A single phenylalanine is the only aromatic residue in this site on DNA-deoxyinosine glycosylase, a DNA repair enzyme. Around it lie loops rich in serine and alanine, where a helical minibinder of 74 residues could settle. All structures and binding outcomes here come from computer prediction, and none has been measured in an experiment.

The target: MKNRQSHGFPPFFFPDSSVLILGSFPSVKSREEGFYYANPLNRFYKVLSGVYGEEEPKTLPQKKDFLRRHHIALSDAIDVCEIENSSDSTISEVTPMDFAPIFKAAKIEKVICNGKAAATYFFKFNQKLPGISYFCLPSTSSANAACSLSKLVAAYSSALI

The starting binder: NIAKELDAMIEEFMEQAPKMDKEQLLERAKQVYKVLKKARKKGLLTDLGEDFRRDLAEILFDLVTPEEFELINN

Folding the sequences together gives this model.
């Protein structure tokens, strides 16, 4: 049975954030923890650590420091939806995320959609802005388990470096 | 300590999946999915197990026809 779920926690960004990375909607674990990519099976932090040649951050303060140092903002495309479990294939009744606070406060140069669902929902409700580069990259979610860590690192490096 | 064993099985799947071809991935995903479904009915899944069962359903849905998925999900 689908349930109405809200995103439930704020976007993460700083005035010097230059890259916005988006998922579609946070996992159950991320909503419970109140921060992005909290599901331990999501390879997001492993992938970014591979991109920058650093040790993977493990604690929330380490993750926040890692993102801040690399000028990375985080959000998701969806603010409220009906969803069964965490499955993107069940999403309906979408209220899109409002990105105005991020784009007003930071000079975002790149938007990276973490997976096809993120790109689909982002571009359904948002137009490309002048001067911003947009990428759709393979999902770091365990739902994309067949995509190896090395392939993910290569794809994310091509956009981030 | 069945929940810990299930979580270990999940972590091994994640480690091995990139090394599998499509047929291997399909067969292993079916095996793990069935185990997790039975465990869910018995209330034995951790949060990790619940999240992964859903992800496996997506993996299987992408690998098979809708009709085949209904057979697996039954």
């Amino acid at each position: 049975m689908k349930n109405r779920q809200s995103h439930g926690f704020p976007p993460f960004f700083f005035p010097d954030s230059s890259v916005l990375i988006l998922g579609s909607f946070p996992s159950v674990k991320s909503r419970e923890e109140g921060f992005y990519y909290a599901n331990p099976l999501n390879r997001f932090y492993k992938v970014l650590s591979g991109v920058y040649g650093e040790e993977e951050p493990k604690t929330l303060p380490q993750k926040k420091d890692f993102l801040r140092r690399h000028h990375i903002a985080l959000s998701d495309a969806i603010d409220v939806c009906e969803i069964e479990n965490s499955s993107d294939s069940t999403i309906s009744e979408v209220t899109p995320m409002d990105f105005a606070p991020i784009f007003k406060a930071a000079k975002i140069e790149k938007v990276i959609c973490n997976g096809k669902a993120a790109a689909t929902y982002f571009f359904k409700f948002n137009q490309k802005l002048p001067g911003i580069s947009y990428f759709c990259l393979p999902s770091t979610s365990s739902a994309n388990a067949a995509c190896s860590l090395s392939k993910l690192v290569a794809a994310y490096s091509s956009a981030l470096i | 300590n069945i929940a810990k064993e299930l979580d270990a099985m999940i972590e091994e799947f994640m480690e091995q999946a990139p090394k599998m071809d499509k047929e291997q991935l399909l067969e292993r995903a079916k095996q793990v999915y069935k185990v997790l479904k039975k465990a869910r009915k018995k209330g034995l899944l951790t949060d990790l197990g619940e999240d992964f069962r859903r992800d496996l359903a997506e993996i299987l849905f992408d690998l098979v026809t809708p009709e085949e998925f209904e057979l697996i999900n039954n």

Each step mutates the template, meaning the best design so far. The model cannot place the starting binder reliably, so its contacts are unknown.

## Step 1: Along helix 3

What happens when the binder's Asp47 goes to Asn, Leu48 to Gln, Asp51 to Gly and Phe52 to Leu? Predicted affinity decreases. These mutations remove two negative charges and some hydrophobic bulk, but with neither design reliably placed, contacts cannot explain the drop.

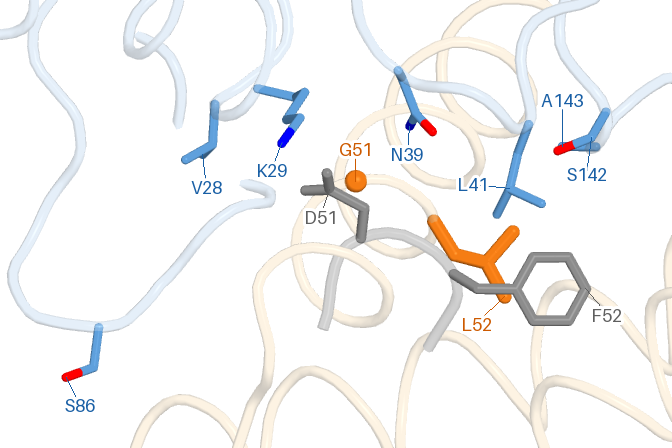
Asp51 to Gly and Phe52 to Leu near target Val28, Leu41 and Ser142, with old side chains gray, new ones orange and target residues blue. The close-ups each come from a single predicted structure, whose polar contacts are dashed; the text goes by what most predictions agree on, which may be fewer bonds.

## Step 2: A proline and an aspartate

Does it matter if Pro18 goes to Leu in helix 1 and Asp51 to Asn in helix 3? The prediction hardly moves, and the binder's position remains uncertain.

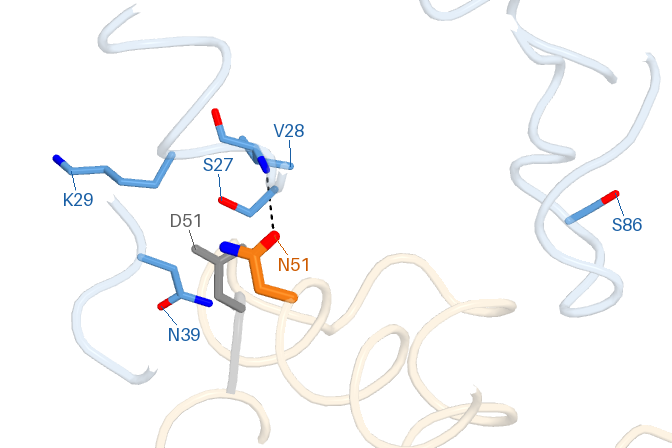
Asp51 to Asn near target Ser27, Val28 and Lys29.

## Step 3: A hydroxyl in helix 4

What does Phe69 to Tyr do on its own? Predicted binding stays about level. The added hydroxyl brings no dependable binding mode.

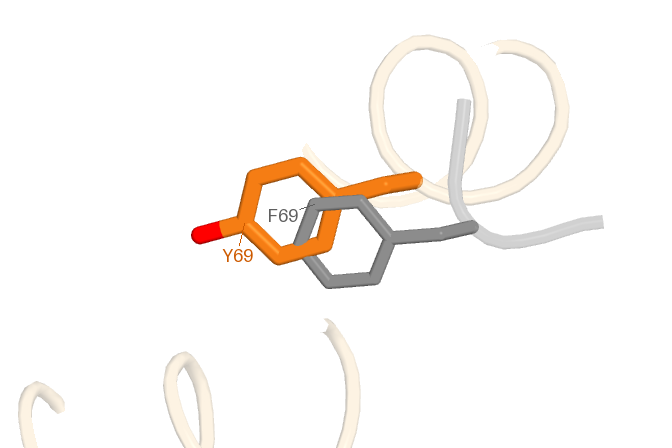
Phe69 to Tyr, with no target residue close enough to draw.

## Step 4: Helices 1 and 3

How does the binder take Pro18 to Thr, Leu48 to His, Asp51 to Leu and Glu58 to Thr? It is expected to be a weaker binder. There is still no trustworthy interface to show why.

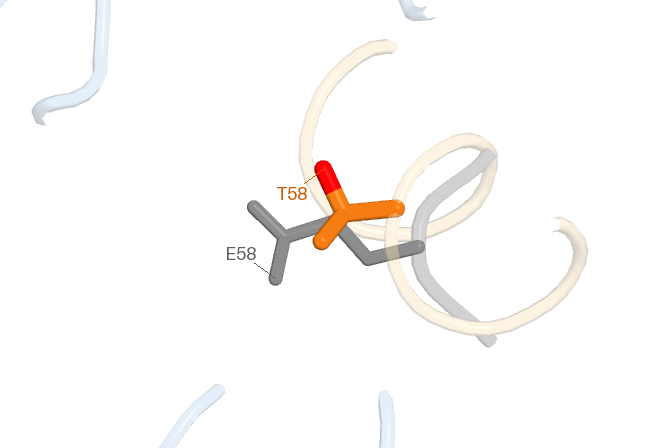
Glu58 to Thr, with the old binder overlaid on the new pose and no target residue nearby.

## Step 5: Position 25

What follows from Leu25 to Pro in the binder's helix 2? Predicted affinity increases sharply, and this design becomes the template. The binder now has a well-defined position, yet its Pro25 only grazes target Ala146. So light a contact hardly explains the gain. Proline restricts the backbone, and may instead favor a helix arrangement that fits the site.

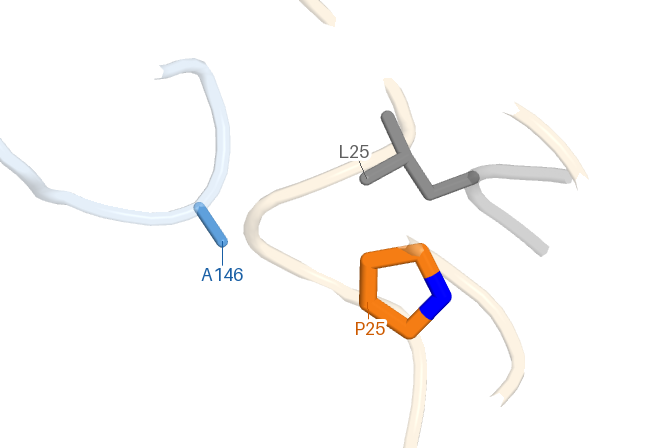
Leu25 to Pro beside target Ala146.

## Step 6: Across three helices

Binder Ala17 rests on target Ala145, Tyr33 brushes target Ser89, Ile59 lies against target Asn144, and Asp62 forms a salt bridge with target Lys116. What comes of Ala17 to Asn, Tyr33 to Leu, Ile59 to Ala and Asp62 to Glu?

The variant is predicted to bind far worse and can no longer be placed reliably. A polar group at 17 and less bulk at 59 may disturb the packing, though no mutation is tested alone.

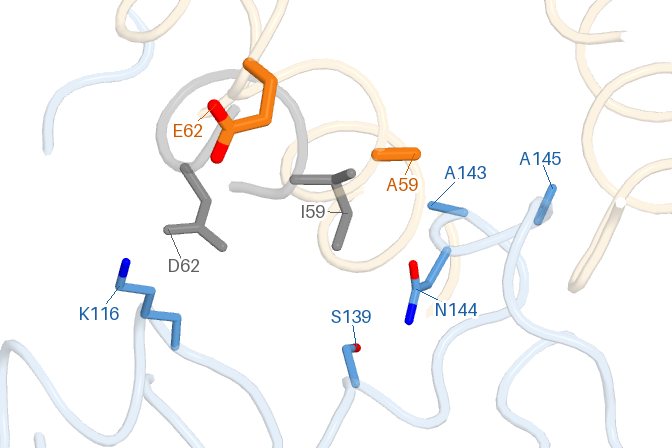
Asp62 to Glu and Ile59 to Ala, overlaid on the earlier pose near target Lys116 and Asn144.

## Step 7: One carbon less, twice

Ala17 to Gly and Ile59 to Val trim the binder where it meets target Ala145 and Asn144. Which way does the prediction move?

It scores below the template. Gly17 only skims target Ala145 and Ala146, while Val59 meets target Ala143 and Asn144. Some contacts appear elsewhere, but binder Phe52 leaves target Ser142. Glycine may cost both packing and helix stability.

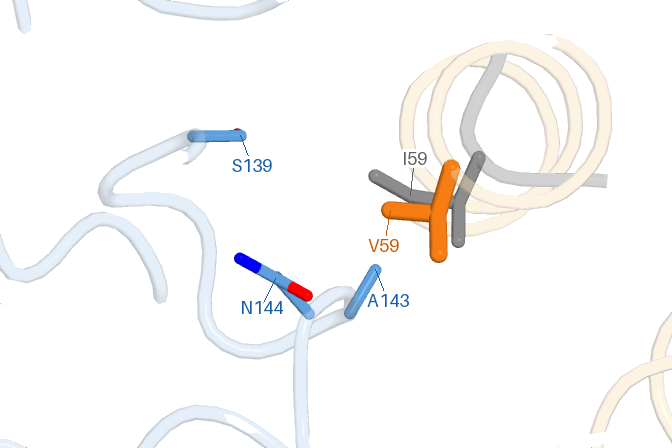
Ile59 to Val near target Ala143 and Asn144.

## Step 8: Moving aromatic rings

Binder Phe13 lies on target Ala145 and Leu56 on target Ala143. Glu58 hydrogen-bonds to target Ser24, and Asn73 skirts the target's Ser87 to Ser89 loop. What about Phe13 to Ser, Leu56 to Tyr, Glu58 to Tyr and Asn73 to Asp?

Predicted affinity decreases steeply, and the placement becomes uncertain. Losing the ring at 13 or crowding helix 3 with tyrosines could each be responsible.

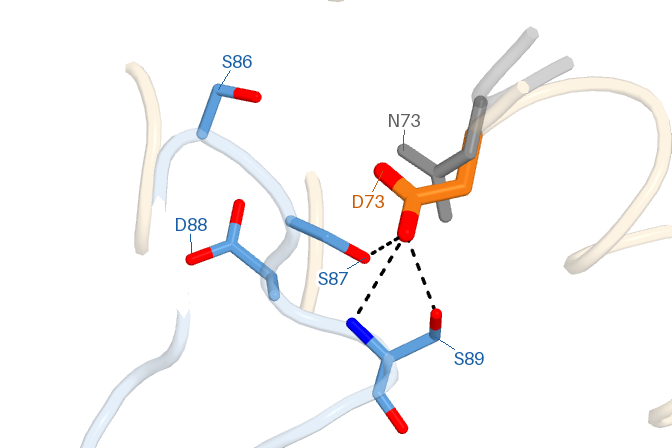
Asn73 to Asp near target Ser87, Asp88 and Ser89.

## Step 9: An amide at 59

Binder Ile59 sits against target Asn144, so how does Ile59 to Gln fare? The model expects a weaker binder. Gln59 reaches target Ala143 and Asn144 but gains no hydrogen bond, so its amide probably gives up water without compensation.

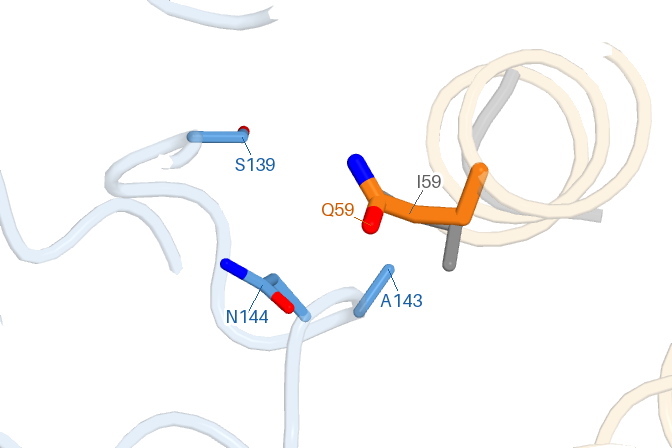
Ile59 to Gln near target Ala143 and Asn144.

## Step 10: Branching in helix 1

Binder Met14 touches target Leu41 and Ser142, and Ala17 touches target Ala145. What do Met14 to Ile and Ala17 to Val bring?

The pair is predicted to bind better, and both mutations enter the template. Ile14 keeps the same partners, Val17 covers target Ala146 as well as Ala145, and binder Ile59 gains target Ala143. Compact nonpolar groups plausibly fit these alanines well, although the credit cannot be divided.

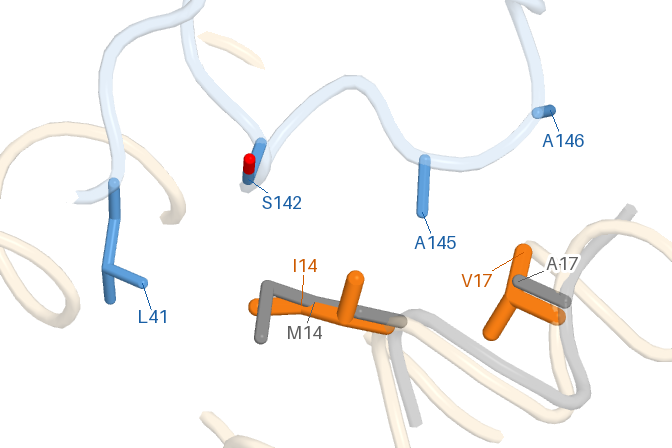
Met14 to Ile and Ala17 to Val near target Leu41, Ser142, Ala145 and Ala146.

## Step 11: Rearranging charges

Binder Leu48 contacts target Leu41, Asp51 hydrogen-bonds to the backbone of target Val28 and Lys29, and Glu58 bonds to target Ser24. Phe69 has no lasting partner. What results from Leu48 to His, Asp51 to Asn, Glu58 to Ile and Phe69 to Glu?

This variant scores far below the template, with no dependable placement. Isoleucine cannot keep the bond to the serine, and asparagine lacks the charge that suits backbone NH groups, so several losses may add up.

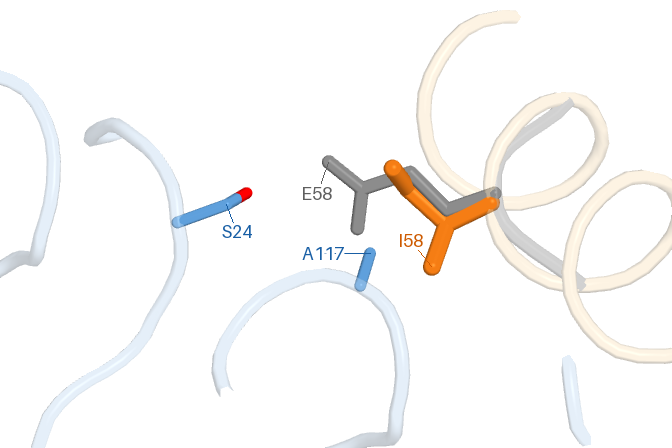
Glu58 to Ile, overlaid on the earlier pose near target Ser24 and Ala117.

## Step 12: Center and edges

Binder Lys37 and Asn73 lightly touch the loop around target Ser87, Asp51 holds the target backbone, and Leu56 rests on target Ala143. How do Lys37 to Arg, Asp51 to Leu, Leu56 to Ile and Asn73 to Lys play out?

A much weaker binder is expected. Leu51 lies against target Ser27 and Asn39 without the backbone bonds, a likely contributor. Ile56 scarcely reaches target Ala143, Arg37 and Lys73 find no stable partners, and binder Asp62 loses its salt bridge.

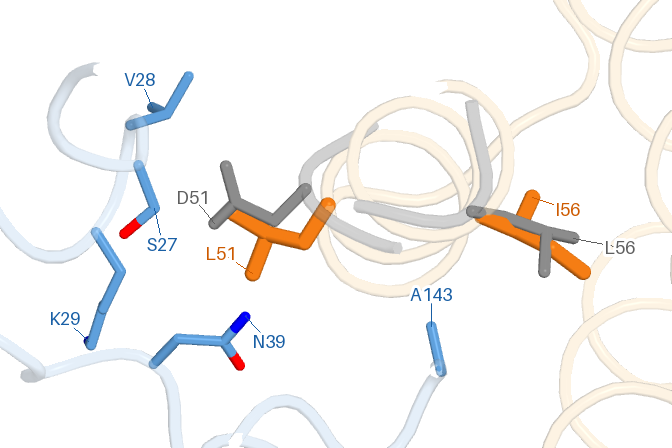
Asp51 to Leu and Leu56 to Ile near target Ser27, Val28, Lys29, Asn39 and Ala143.

## Step 13: The ring at 13

Binder Phe13 now covers target Ala143 and Ala145. Does Phe13 to Tyr make a difference? Predicted affinity is essentially unchanged. Tyr13 keeps only target Ala145, and the hydroxyl seems tolerated but unused.

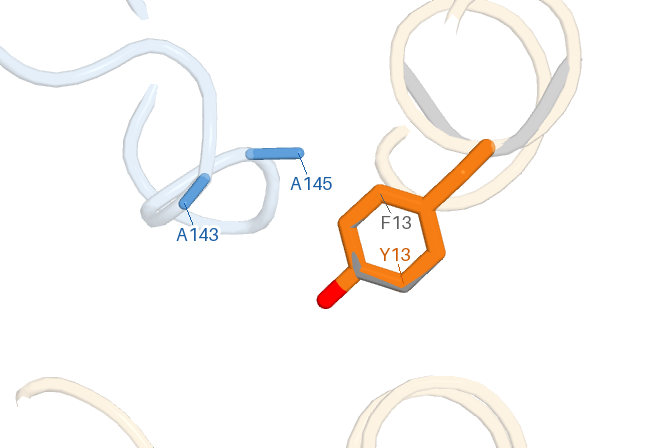
Phe13 to Tyr near target Ala143 and Ala145.

## Step 14: Similar side chains

What of Lys37 to Arg, near target Ser87, with Ile59 to Leu, against target Ala143 and Asn144? The variant scores about even with the template. Arg37 has no steady contact, while Leu59 retains target Asn144, suggesting that either leucine or isoleucine serves there.

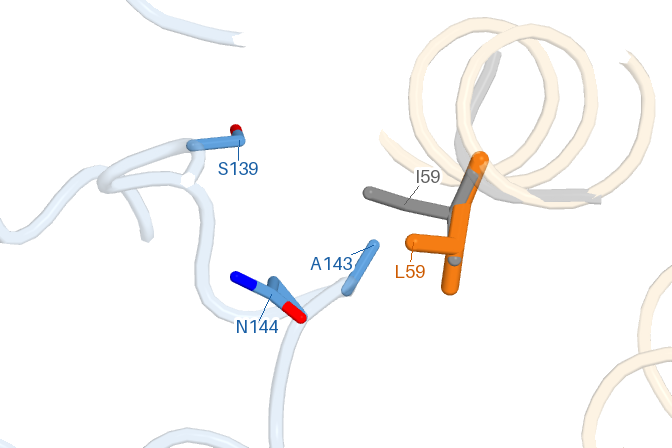
Ile59 to Leu near target Ala143 and Asn144.

## Step 15: Around the phenylalanine

Binder Arg54 lies on target Phe25 and hydrogen-bonds to the backbone there and at Pro26. Val17 and Ile59 meet the target's Ala143 to Ala146 loop, while Ala57 has no regular contact. Where do Val17 to Ala, Arg54 to Met, Ala57 to Gly and Ile59 to Tyr lead?

The design is predicted to bind much worse. Met54 touches target Ile91 instead, Ala17 loses target Ala146, and Tyr59 keeps the old partners. The arginine's lost bonds are a plausible cause, alongside a glycine that may loosen helix 3.

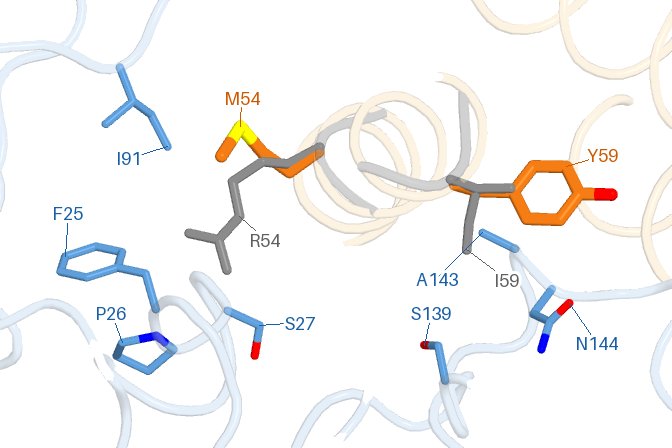
Arg54 to Met and Ile59 to Tyr near target Phe25, Pro26, Ile91 and Asn144.

## Step 16: An arginine in helix 2

Binder Arg40 hydrogen-bonds to the backbone of target Glu84. What does Arg40 to His change? Predicted binding holds steady. His40 merely brushes target Glu84, Asn85 and Ser86, so that bond apparently contributes little.

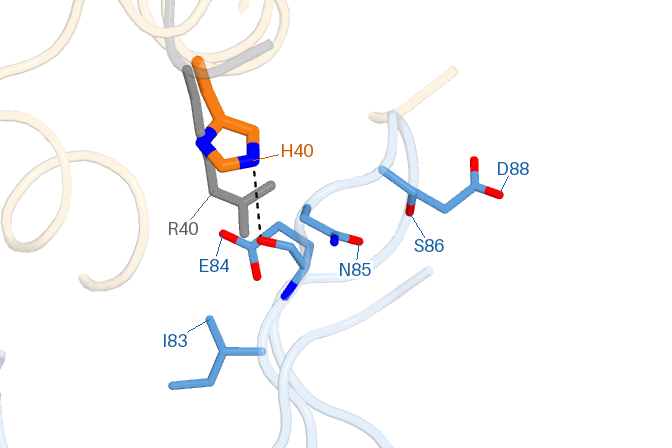
Arg40 to His near target Glu84, Asn85 and Ser86.

## Step 17: Rings and a salt bridge

Binder Phe13 and Ile59 both touch target Ala143, Asp62 pairs with target Lys116, and Phe69 has no steady partner. What happens with Phe13 to Tyr, Ile59 to Leu, Asp62 to Ala and Phe69 to Tyr?

Predicted affinity increases, and all four are kept. Tyr13 now hydrogen-bonds to the backbone of target Ala143, Leu59 rests on target Asn144, and Tyr69 still lacks a partner. Ala62 touches target Lys116 without a salt bridge, and binder Phe61 gains target Ala117. Only the alanine is untried, but the gain may depend on the combination.

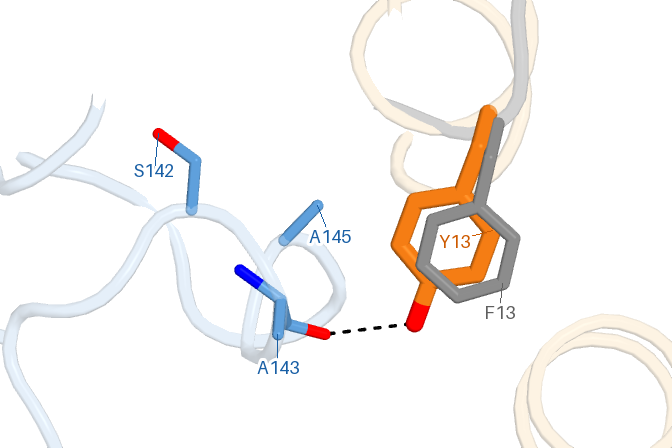
Phe13 to Tyr near target Ser142, Ala143 and Ala145.

## What this target wants

The best design comes from step 17, carries the mutations of steps 5 and 10 too, and is predicted to bind far better than the start: NIAKELDAMIEEYIEQVPKMDKEQPLERAKQVYKVLKKARKKGLLTDLGEDFRRDLAELLFALVTPEEYELINN

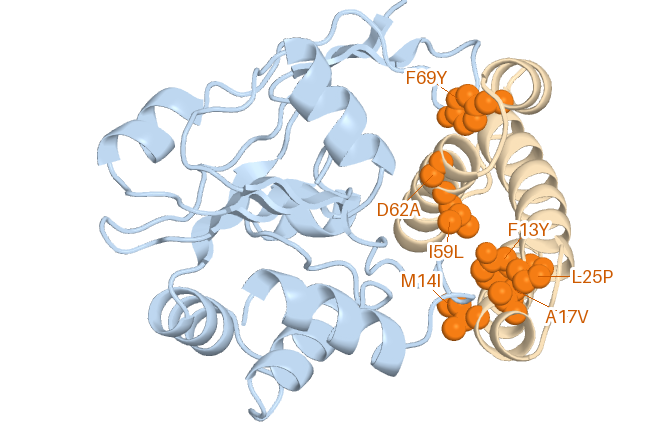
The whole complex, with the target pale blue, the binder pale orange and side chains that differ from the start as orange spheres.

The predictions favor proline at binder position 25, the clearest single gain. They also favor nonpolar cover for target Leu41 and the Ser142 to Ala146 loop, supplied by binder Ile14, Val17, Leu48, Phe52 and Leu56, with an aromatic ring at 13 and leucine or isoleucine at 59.

Helix 3 carries the main modelled polar contacts: Asp51 to the backbone of target Val28 and Lys29, Arg54 to that of target Phe25 and Pro26, and Glu58 to target Ser24. The predictions favor keeping these, though they were only replaced alongside other mutations. The bond from binder Arg40 and the salt bridge from Asp62 appear dispensable. Avoid glutamine at 59, and be wary of glycine in the contacting helices or nonpolar replacements for the polar anchors of helix 3.